# Nanobody mutations against a DUF4258 domain protein

A leucine in a surface loop sat at the centre of the binding site on the target, a DUF4258 domain-containing protein from Mycoplasmatota. All complexes were modelled, and all binding outcomes were predicted from them rather than measured.

Target sequence: MYKLTHHSRIRAIQRLVLQEKSDIFIDSEINDILRGILPYYIDKANNGYFEIPKKFLIEKNKRTYAVINLNDNVITTISPISPSKFIKIYAMS

Starting nanobody: QLQLVESGGGLVQAGGSMRLSCAASRNVASDTLGWHRQAPGKQRELVAKIEGSSTDYADSVKGRFTISRDNTKNTVYLQMNSLKVEDTAVYYCAALDSRERKLYWGQGTQVTVSS

The two are predicted to dock like this:
Amino acid sequence: MYKLTHHSRIRAIQRLVLQEKSDIFIDSEINDILRGILPYYIDKANNGYFEIPKKFLIEKNKRTYAVINLNDNVITTISPISPSKFIKIYAMS
Amino acid sequence: QLQLVESGGGLVQAGGSMRLSCAASRNVASDTLGWHRQAPGKQRELVAKIEGSSTDYADSVKGRFTISRDNTKNTVYLQMNSLKVEDTAVYYCAALDSRERKLYWGQGTQVTVSS
């Protein structure tokens, strides 16, 4: 089960169509959304970039990714920035 | 625990074909299986995935590569046709354990496409 941070829960509320917005249910719902999804990219720092299906996005015209640290299975953010651009700006890999 | 072992890589001329295999150490019928690749100096990227009967491919390989599985042998395959020099990479088998949400990798097999 992937863990969320306070930051990534805020991003989930901002960017995903969620049934319930309480912290307990957000973590469970995000893990259900990510079931069976393999990462599109894995950077040199071992972050995986998991594309979220469009049906769960508030902004359906933007491809959006859960960024997960694969060393500890923590969802660090949910970002509408492509993996290659995110890596250049933030991951420095 | 899950072990994945790739085989079938090697040297092939551009335009040629090659079939990669990945044997799993347990039943993987309920898992998402896939192939990733890593070219020199690049990030590891998804090539193809299979979950149940559903398949998906990277745009760069659509129409040329086919992922398939044989559940009786716990084996996933990647058929690569019309190979290009840019397909040169180490190819990794991947499995996402559906229960634990844990990502498992094989050791990789080198595919080299010469012009």
């Amino acid at each position: 089960m992937y863990k969320l941070t306070h930051h990534s829960r805020i991003r989930a509320i901002q960017r995903l169509v969620l049934q319930e917005k309480s912290d307990i249910f957000i973590d469970s719902e995000i893990n259900d959304i990510l079931r069976g999804i393999l990462p599109y990219y894995i950077d040199k720092a071992n972050n995986g970039y998991f594309e979220i299906p469009k049906k769960f996005l508030i902004e359906k015209n933007k491809r959006t990714y859960a960024v997960i640290n694969l060393n500890d299975n923590v969802i660090t953010t949910i970002s509408p920035i492509s993996p290659s651009k995110f890596i250049k700006i933030y991951a420095m890999s | 625990q899950l072990q994945l072992v790739e085989s079938g890589g090697g040297l092939v001329q551009a335009g040629g074909s090659m079939r990669l295999s990945c044997a799993a150490s347990r039943n993987v019928a309920s898992d998402t299986l896939g192939w990733h690749r890593q070219a020199p100096g690049k990030q590891r990227e998804l090539v193809a995935k299979i979950e149940g009967s559903s398949t998906d491919y990277a745009d760069s390989v659509k129409g040329r590569f086919t992922i398939s599985r044989d559940n009786t042998k716990n084996t996933v395959y990647l058929q690569m046709n019309s190979l290009k020099v840019e397909d040169t990479a180490v190819y990794y088998c991947a499995a996402l354990d559906s229960r634990e949400r844990k990502l498992y990798w094989g050791q990789g097999t080198q595919v080299t496409v010469s012009s």

That leucine, target Leu38, lay against binder Thr32 and His36. The binder's framework residues Arg44 and Leu46 paired backbones with target Ile42 and Tyr40, while CDR3 reached toward the target's N-terminus. Numbering ran sequentially along each chain, following no antibody scheme.

## Arg101 to Met

Binder Arg101, in CDR3, packed against target Asn31 and hydrogen-bonded to its backbone, close to target Arg35. Methionine was predicted to make the nanobody a tighter binder, and this mutant became the current lead. Met101 contacted target Met1, Tyr2, Leu34 and Arg35, suggesting that charge repulsion had given way to hydrophobic packing.

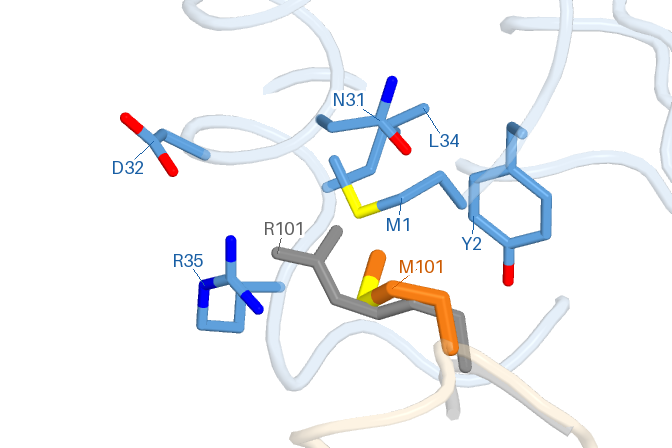
Arg101 (gray) to Met (orange), with target residues in blue, including Met1, Tyr2, Asn31 and Arg35. The close-ups each come from a single predicted structure, whose polar contacts are dashed; the text counts only contacts that most of the models share.

## Thr32 to Leu and Ser98 to Trp

Binder Thr32, in CDR1, touched target Gly36 and Leu38 and hydrogen-bonded to the Gly36 backbone. In CDR3, Ser98 bonded through its backbone to target Arg35. Leucine and tryptophan together severely impaired predicted binding. No reliable complex emerged; losing the threonine hydroxyl or adding bulk at either position could have been responsible.

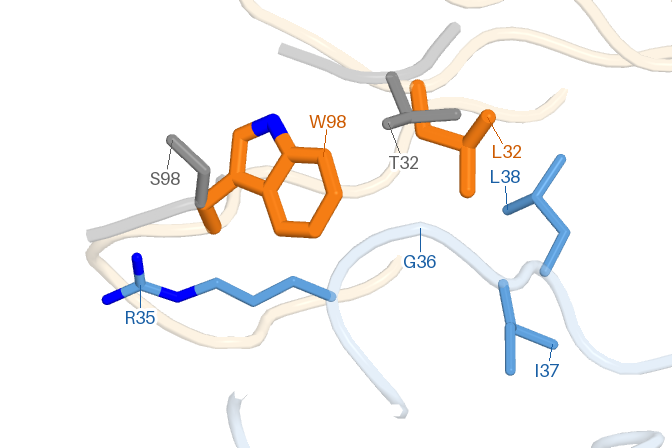
Thr32 to Leu and Ser98 to Trp, with target Arg35 through Leu38.

## Thr32 to Phe and Lys49 to Tyr

Binder Thr32 held target Gly36 and Leu38, which Lys49 in CDR2 only grazed. The doubly aromatic mutant gave a large predicted affinity loss. It could not be placed confidently, perhaps because the rings lacked room beside the target loop, though neither mutation was tested alone.

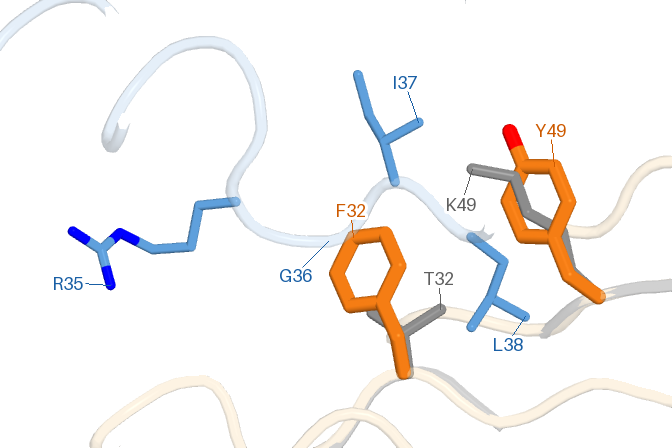
Thr32 to Phe and Lys49 to Tyr, overlaid on the earlier pose beside target Arg35 through Leu38.

## Gly34 to Phe and Leu103 to Ile

Binder Gly34, in CDR1, brushed target Leu38, and Leu103, in CDR3, rested on target Pro39. The binding prediction for phenylalanine and isoleucine together was a large loss. Without a dependable pose, the added ring and the altered branching could not be judged separately.

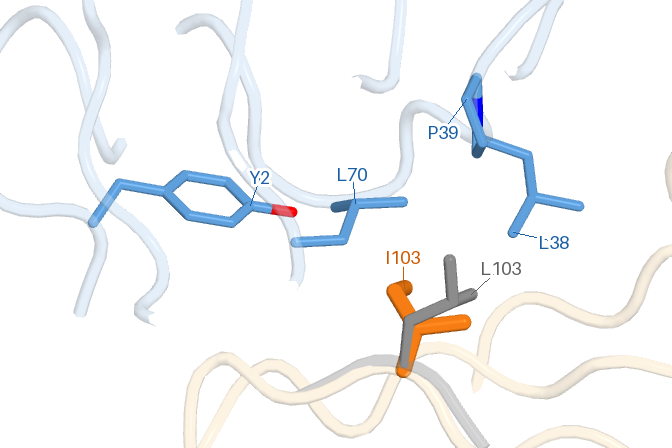
Leu103 to Ile, overlaid on the earlier pose with target Tyr2, Leu38, Pro39 and Leu70.

## Leu103 to Tyr

Binder Leu103 made a nonpolar contact with the ring of target Pro39. With tyrosine there, the modelled association seemed to deteriorate sharply. No convincing arrangement was found, possibly because a longer, rigid side chain with a polar tip did not fit the leucine's space.

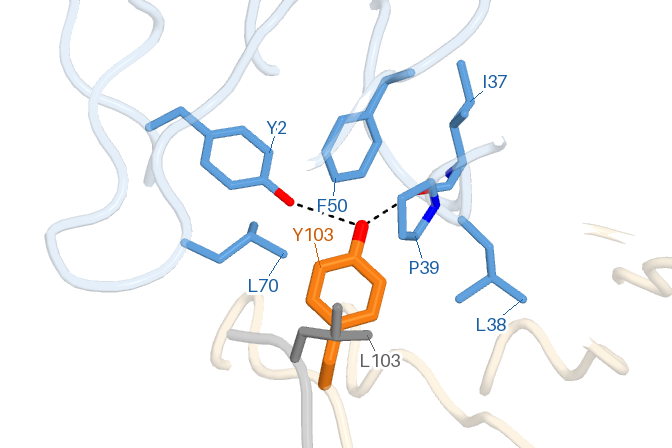
Leu103 to Tyr, with target Tyr2, Pro39, Phe50 and Leu70.

## Glu100 to Thr

Binder Glu100, in CDR3, shared a backbone-to-backbone hydrogen bond with target Met1. Threonine was computed to give a tighter binder than the current lead, and it was carried forward with Met101. The same bond persisted, so the contacts did not explain the gain.

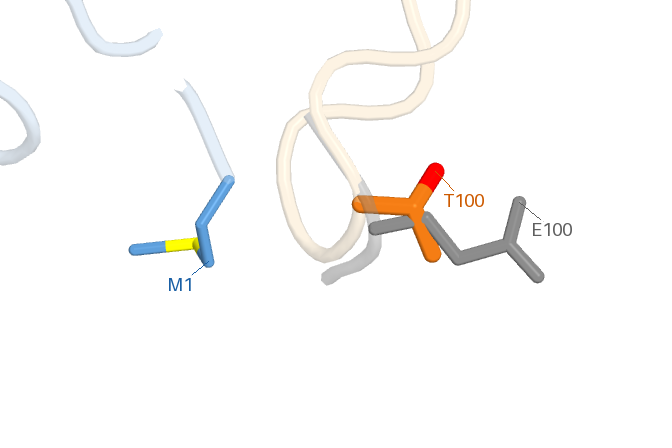
Glu100 to Thr, beside target Met1.

## Met101 to Ser

In the current lead, binder Met101 lay against target Met1, Tyr2, Asn31 and Arg35, its backbone bonding to target Asn73. Serine was predicted to impair binding. It kept only the Tyr2 contact, and binder Ser98 stopped packing against Arg35. Being uncharged was apparently not enough: methionine's long nonpolar chain also seemed to matter.

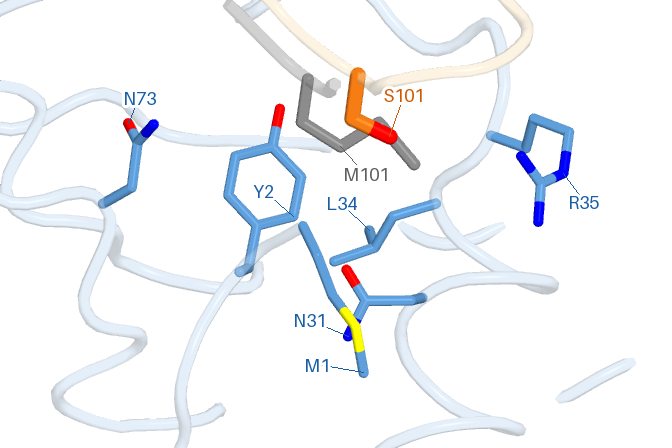
Met101 to Ser, with target Met1, Tyr2, Asn31, Arg35 and Asn73.

## Leu103 to Tyr, with Thr100 in place

Binder Leu103 still sat on target Pro39 in the current lead. The tyrosine mutant showed a large loss in predicted affinity. It again lacked a trustworthy pose, consistent with a poor fit whether binder position 100 held glutamate or threonine.

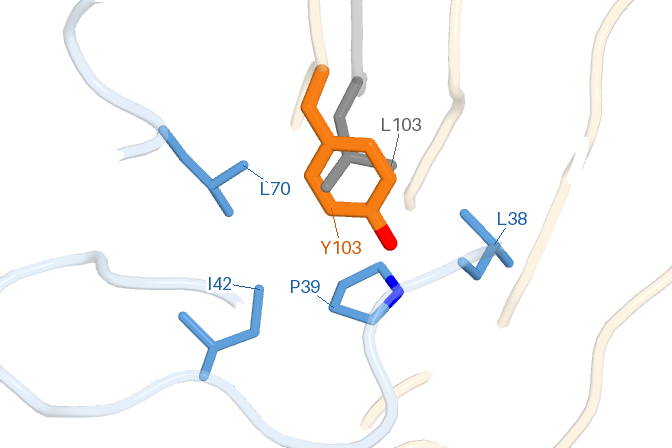
Leu103 to Tyr, with target Leu38, Pro39, Ile42 and Leu70.

## Leu33 to Trp and Met101 to Trp

Binder Leu33, in CDR1, scarcely reached target Leu38, while Met101 covered target Met1, Tyr2, Asn31 and Arg35. The computed verdict on the two tryptophans was a large loss.

Trp33 remained marginal, and Trp101 lost the Tyr2 contact and the bond to target Asn73. Binder His36 and Leu46 also lost their packing against Leu38, as did Ser98 against Arg35. Either bulky ring might have shifted how the binder sat.

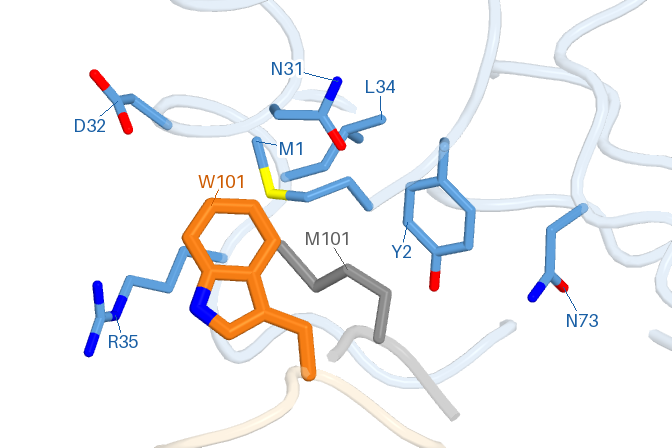
Met101 to Trp, with target Met1, Tyr2, Asn31, Arg35 and Asn73.

## Leu33 to Val

Binder Leu33 had only glancing contact with target Leu38. With valine, the predicted association seemed to weaken. The glancing contact remained, but binder Met101 lost its backbone bond to target Asn73. Leucine may have acted indirectly, supporting the binder's own loops.

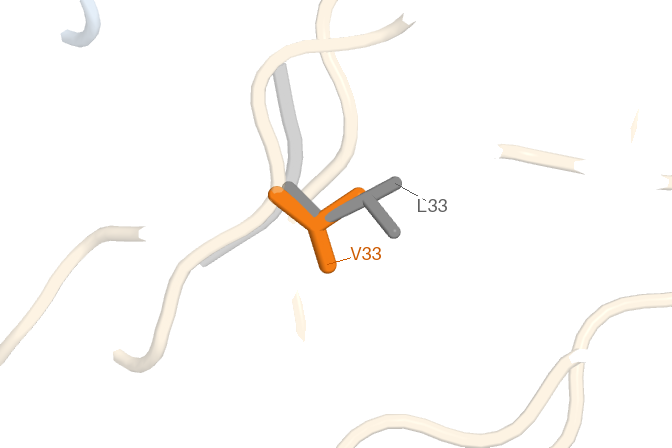
Leu33 to Val, with no target residue near enough to draw.

## Gly34 to Ala

Binder Gly34, having no side chain, just skimmed target Leu38. Alanine was predicted to make a far looser binder than the current lead.

Ala34 still hardly touched Leu38. Binder Leu96 gained packing against that residue, but His36 and Leu46 lost theirs, and Thr32 no longer packed against target Gly36. Even a methyl group appeared enough to disturb the fit around the target loop.

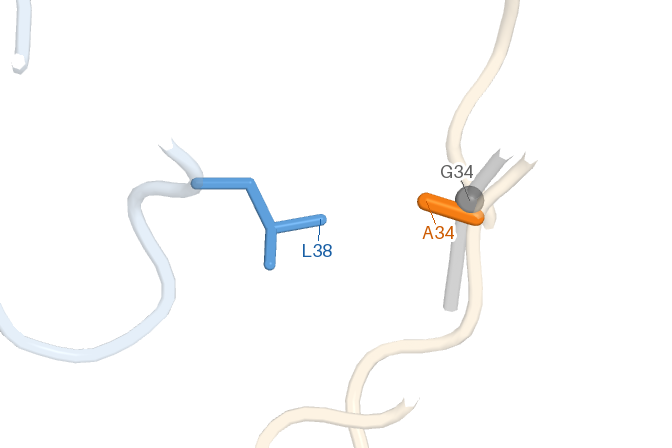
Gly34 to Ala, beside target Leu38.

## Glu51 to Tyr and Leu96 to Phe

Binder Glu51, in CDR2, grazed target Gly36, and Leu96, in CDR3, lay on target Gly36 and Ile37. Tyrosine and phenylalanine together were predicted to improve binding, and both joined the current lead.

Tyr51 made no lasting target contact, whereas Phe96 covered target Arg35 and Gly36. Binder Trp105 gained contact with target Pro39, although the backbone bonds from Thr100 to target Met1 and Met101 to target Asn73 disappeared. The new packing may have outweighed those bonds, but this mutant could not apportion the credit between its mutations.

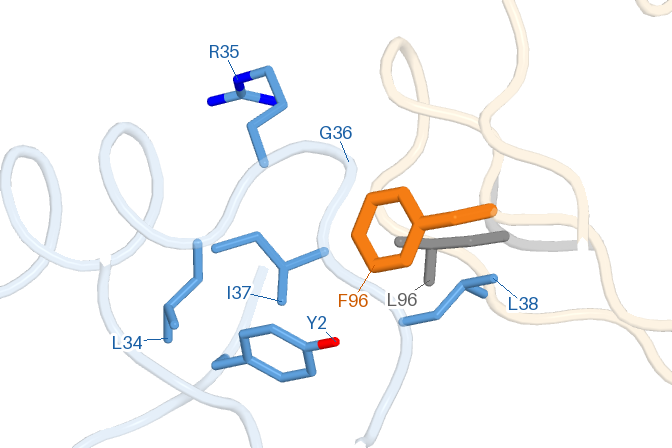
Leu96 to Phe, with target Tyr2 and Leu34 through Leu38.

## Phe96 to Leu

Binder Phe96, lying against target Arg35 and Gly36, was returned to leucine while Tyr51 stayed. The result was a predicted affinity loss.

Leu96 touched only Gly36, and binder Trp105 lost target Pro39, even as both backbone bonds came back. This isolated a benefit from phenylalanine, plausibly because its flat ring offered a broad surface to the arginine and glycine.

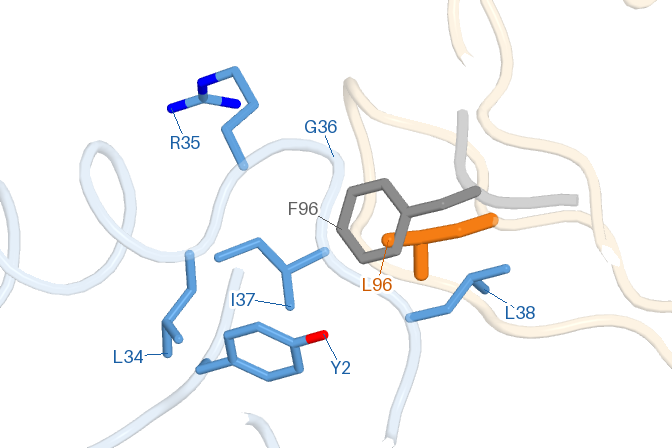
Phe96 to Leu, with target Tyr2 and Leu34 through Leu38.

## Gly34 to Tyr

Binder Gly34 lay just within reach of target Leu38. The binding prediction for tyrosine was a large loss. The mutant had no reliable pose, which, alongside the alanine and phenylalanine results, suggested that there was no room for a side chain here.

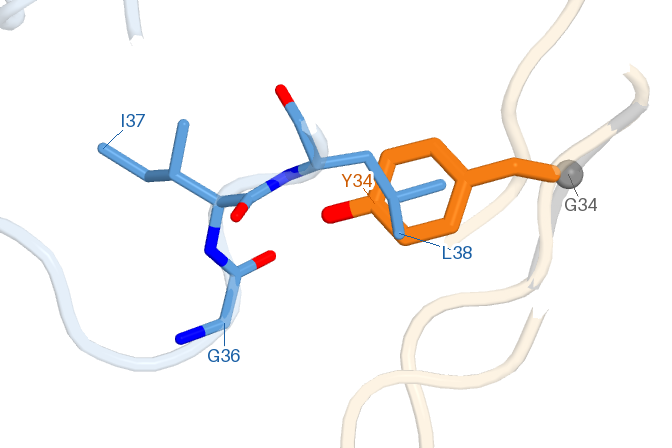
Gly34 to Tyr, overlaid on the earlier pose with target Gly36, Ile37 and Leu38.

## Leu33 to Asp and Ala94 to Ile

Binder Leu33 and Ala94, the latter in CDR3, each brushed target Leu38. With aspartate and isoleucine, the modelled association seemed to deteriorate.

Asp33 stayed peripheral, while Ile94 pressed against target Leu38 and Pro39. Binder His36 traded Leu38 for target Pro39 and Ile42, and Leu103 reached target Phe50, but Ser98 lost both its bond and its packing with target Arg35. Isoleucine may have displaced its neighbours, or aspartate's charge may have unsettled the binder's fold.

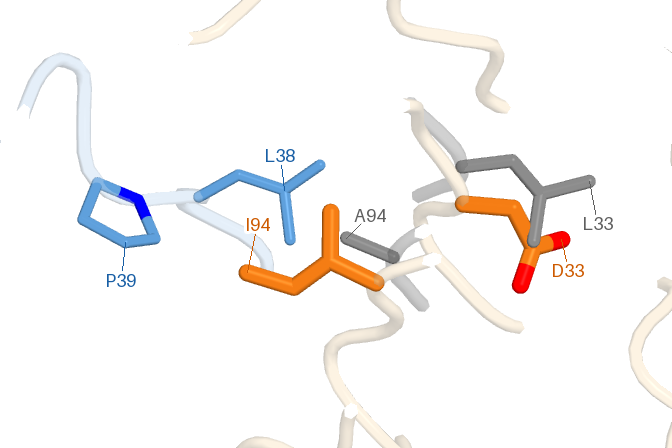
Ala94 to Ile and Leu33 to Asp, with target Leu38 and Pro39.

## Ala95 to Trp

Binder Ala95, in CDR3, made faint contact with target Leu38. Tryptophan was computed to give a looser binder than the current lead. Trp95 found no consistent target partner, although binder Ala94 now packed against Leu38. The contacts left the loss unexplained.

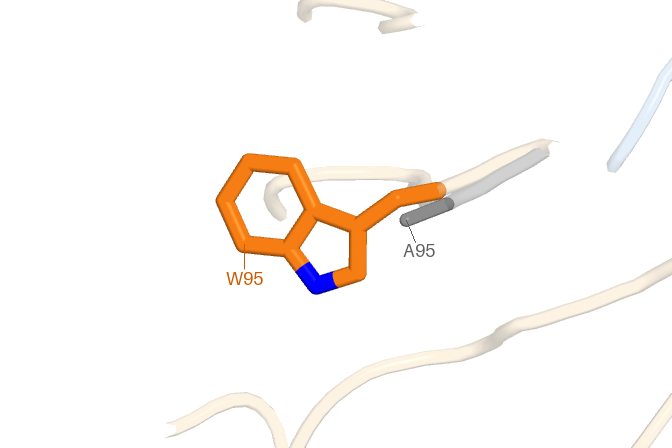
Ala95 to Trp, with no target residue close enough to show.

## Phe96 to Ser

Binder Phe96 spanned target Arg35 and Gly36. Serine was predicted to impair binding.

Ser96 retained only Gly36, and binder Ser98 also lost its packing against Arg35. New contacts from binder Ala94 to target Leu38 and Met101 to target Leu34, plus a backbone bond from Arg99 to Arg35, apparently did not compensate. As with leucine, reduced packing around Arg35 was a plausible cause.

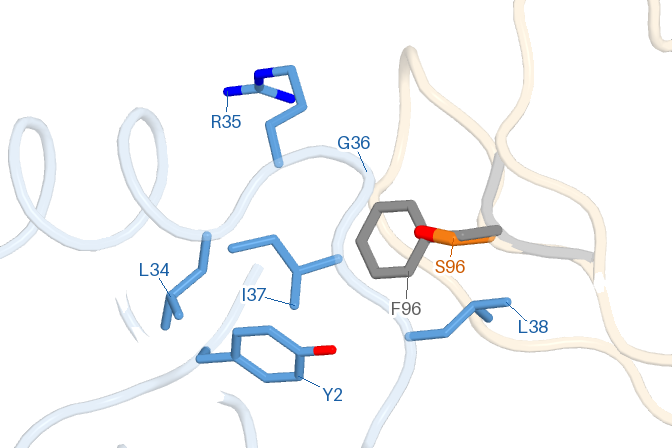
Phe96 to Ser, with target Tyr2 and Leu34 through Leu38.

## The final design

The best design combined Glu51 to Tyr, Leu96 to Phe, Glu100 to Thr and Arg101 to Met. It was predicted to bind far better than the starting nanobody, through a confidently modelled interface.

Final sequence: QLQLVESGGGLVQAGGSMRLSCAASRNVASDTLGWHRQAPGKQRELVAKIYGSSTDYADSVKGRFTISRDNTKNTVYLQMNSLKVEDTAVYYCAAFDSRTMKLYWGQGTQVTVSS

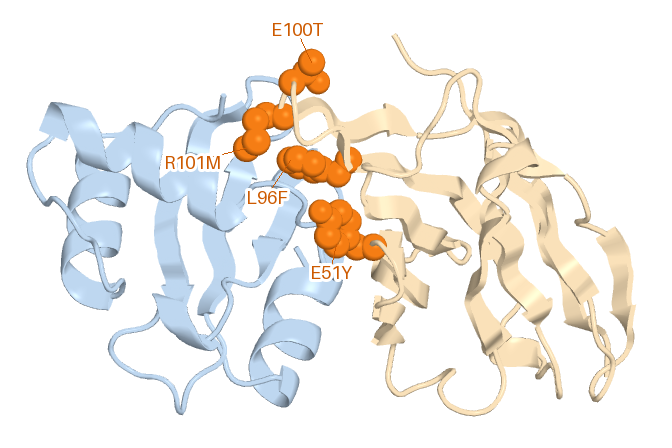
The whole final complex, with the target pale blue, the binder pale orange and the mutated side chains as orange spheres.

## What the predictions favored for this target

The favored binder paired the backbones of Arg44 and Leu46 with the target strand at Ile42 and Tyr40. Its Thr32 and His36 supplied polar side chains that bonded to the target loop's backbone while flanking Leu38, and its nonpolar Leu103 and Trp105 covered target Pro39.

Around target Arg35, the predictions favored an aromatic ring at binder position 96 and a long, flexible, uncharged side chain at 101, with Ser98 adding a backbone bond. Threonine was preferred to glutamate at 100 for unclear reasons, and Tyr51 had no demonstrated benefit of its own.

The predictions argued against a positive charge or a short side chain at binder position 101, tyrosine at 103 and tryptophan at 95. They also favored keeping Leu33 and especially Gly34, although both hardly touched the target. Larger residues at 32 fared poorly too, but were tried only in double mutants.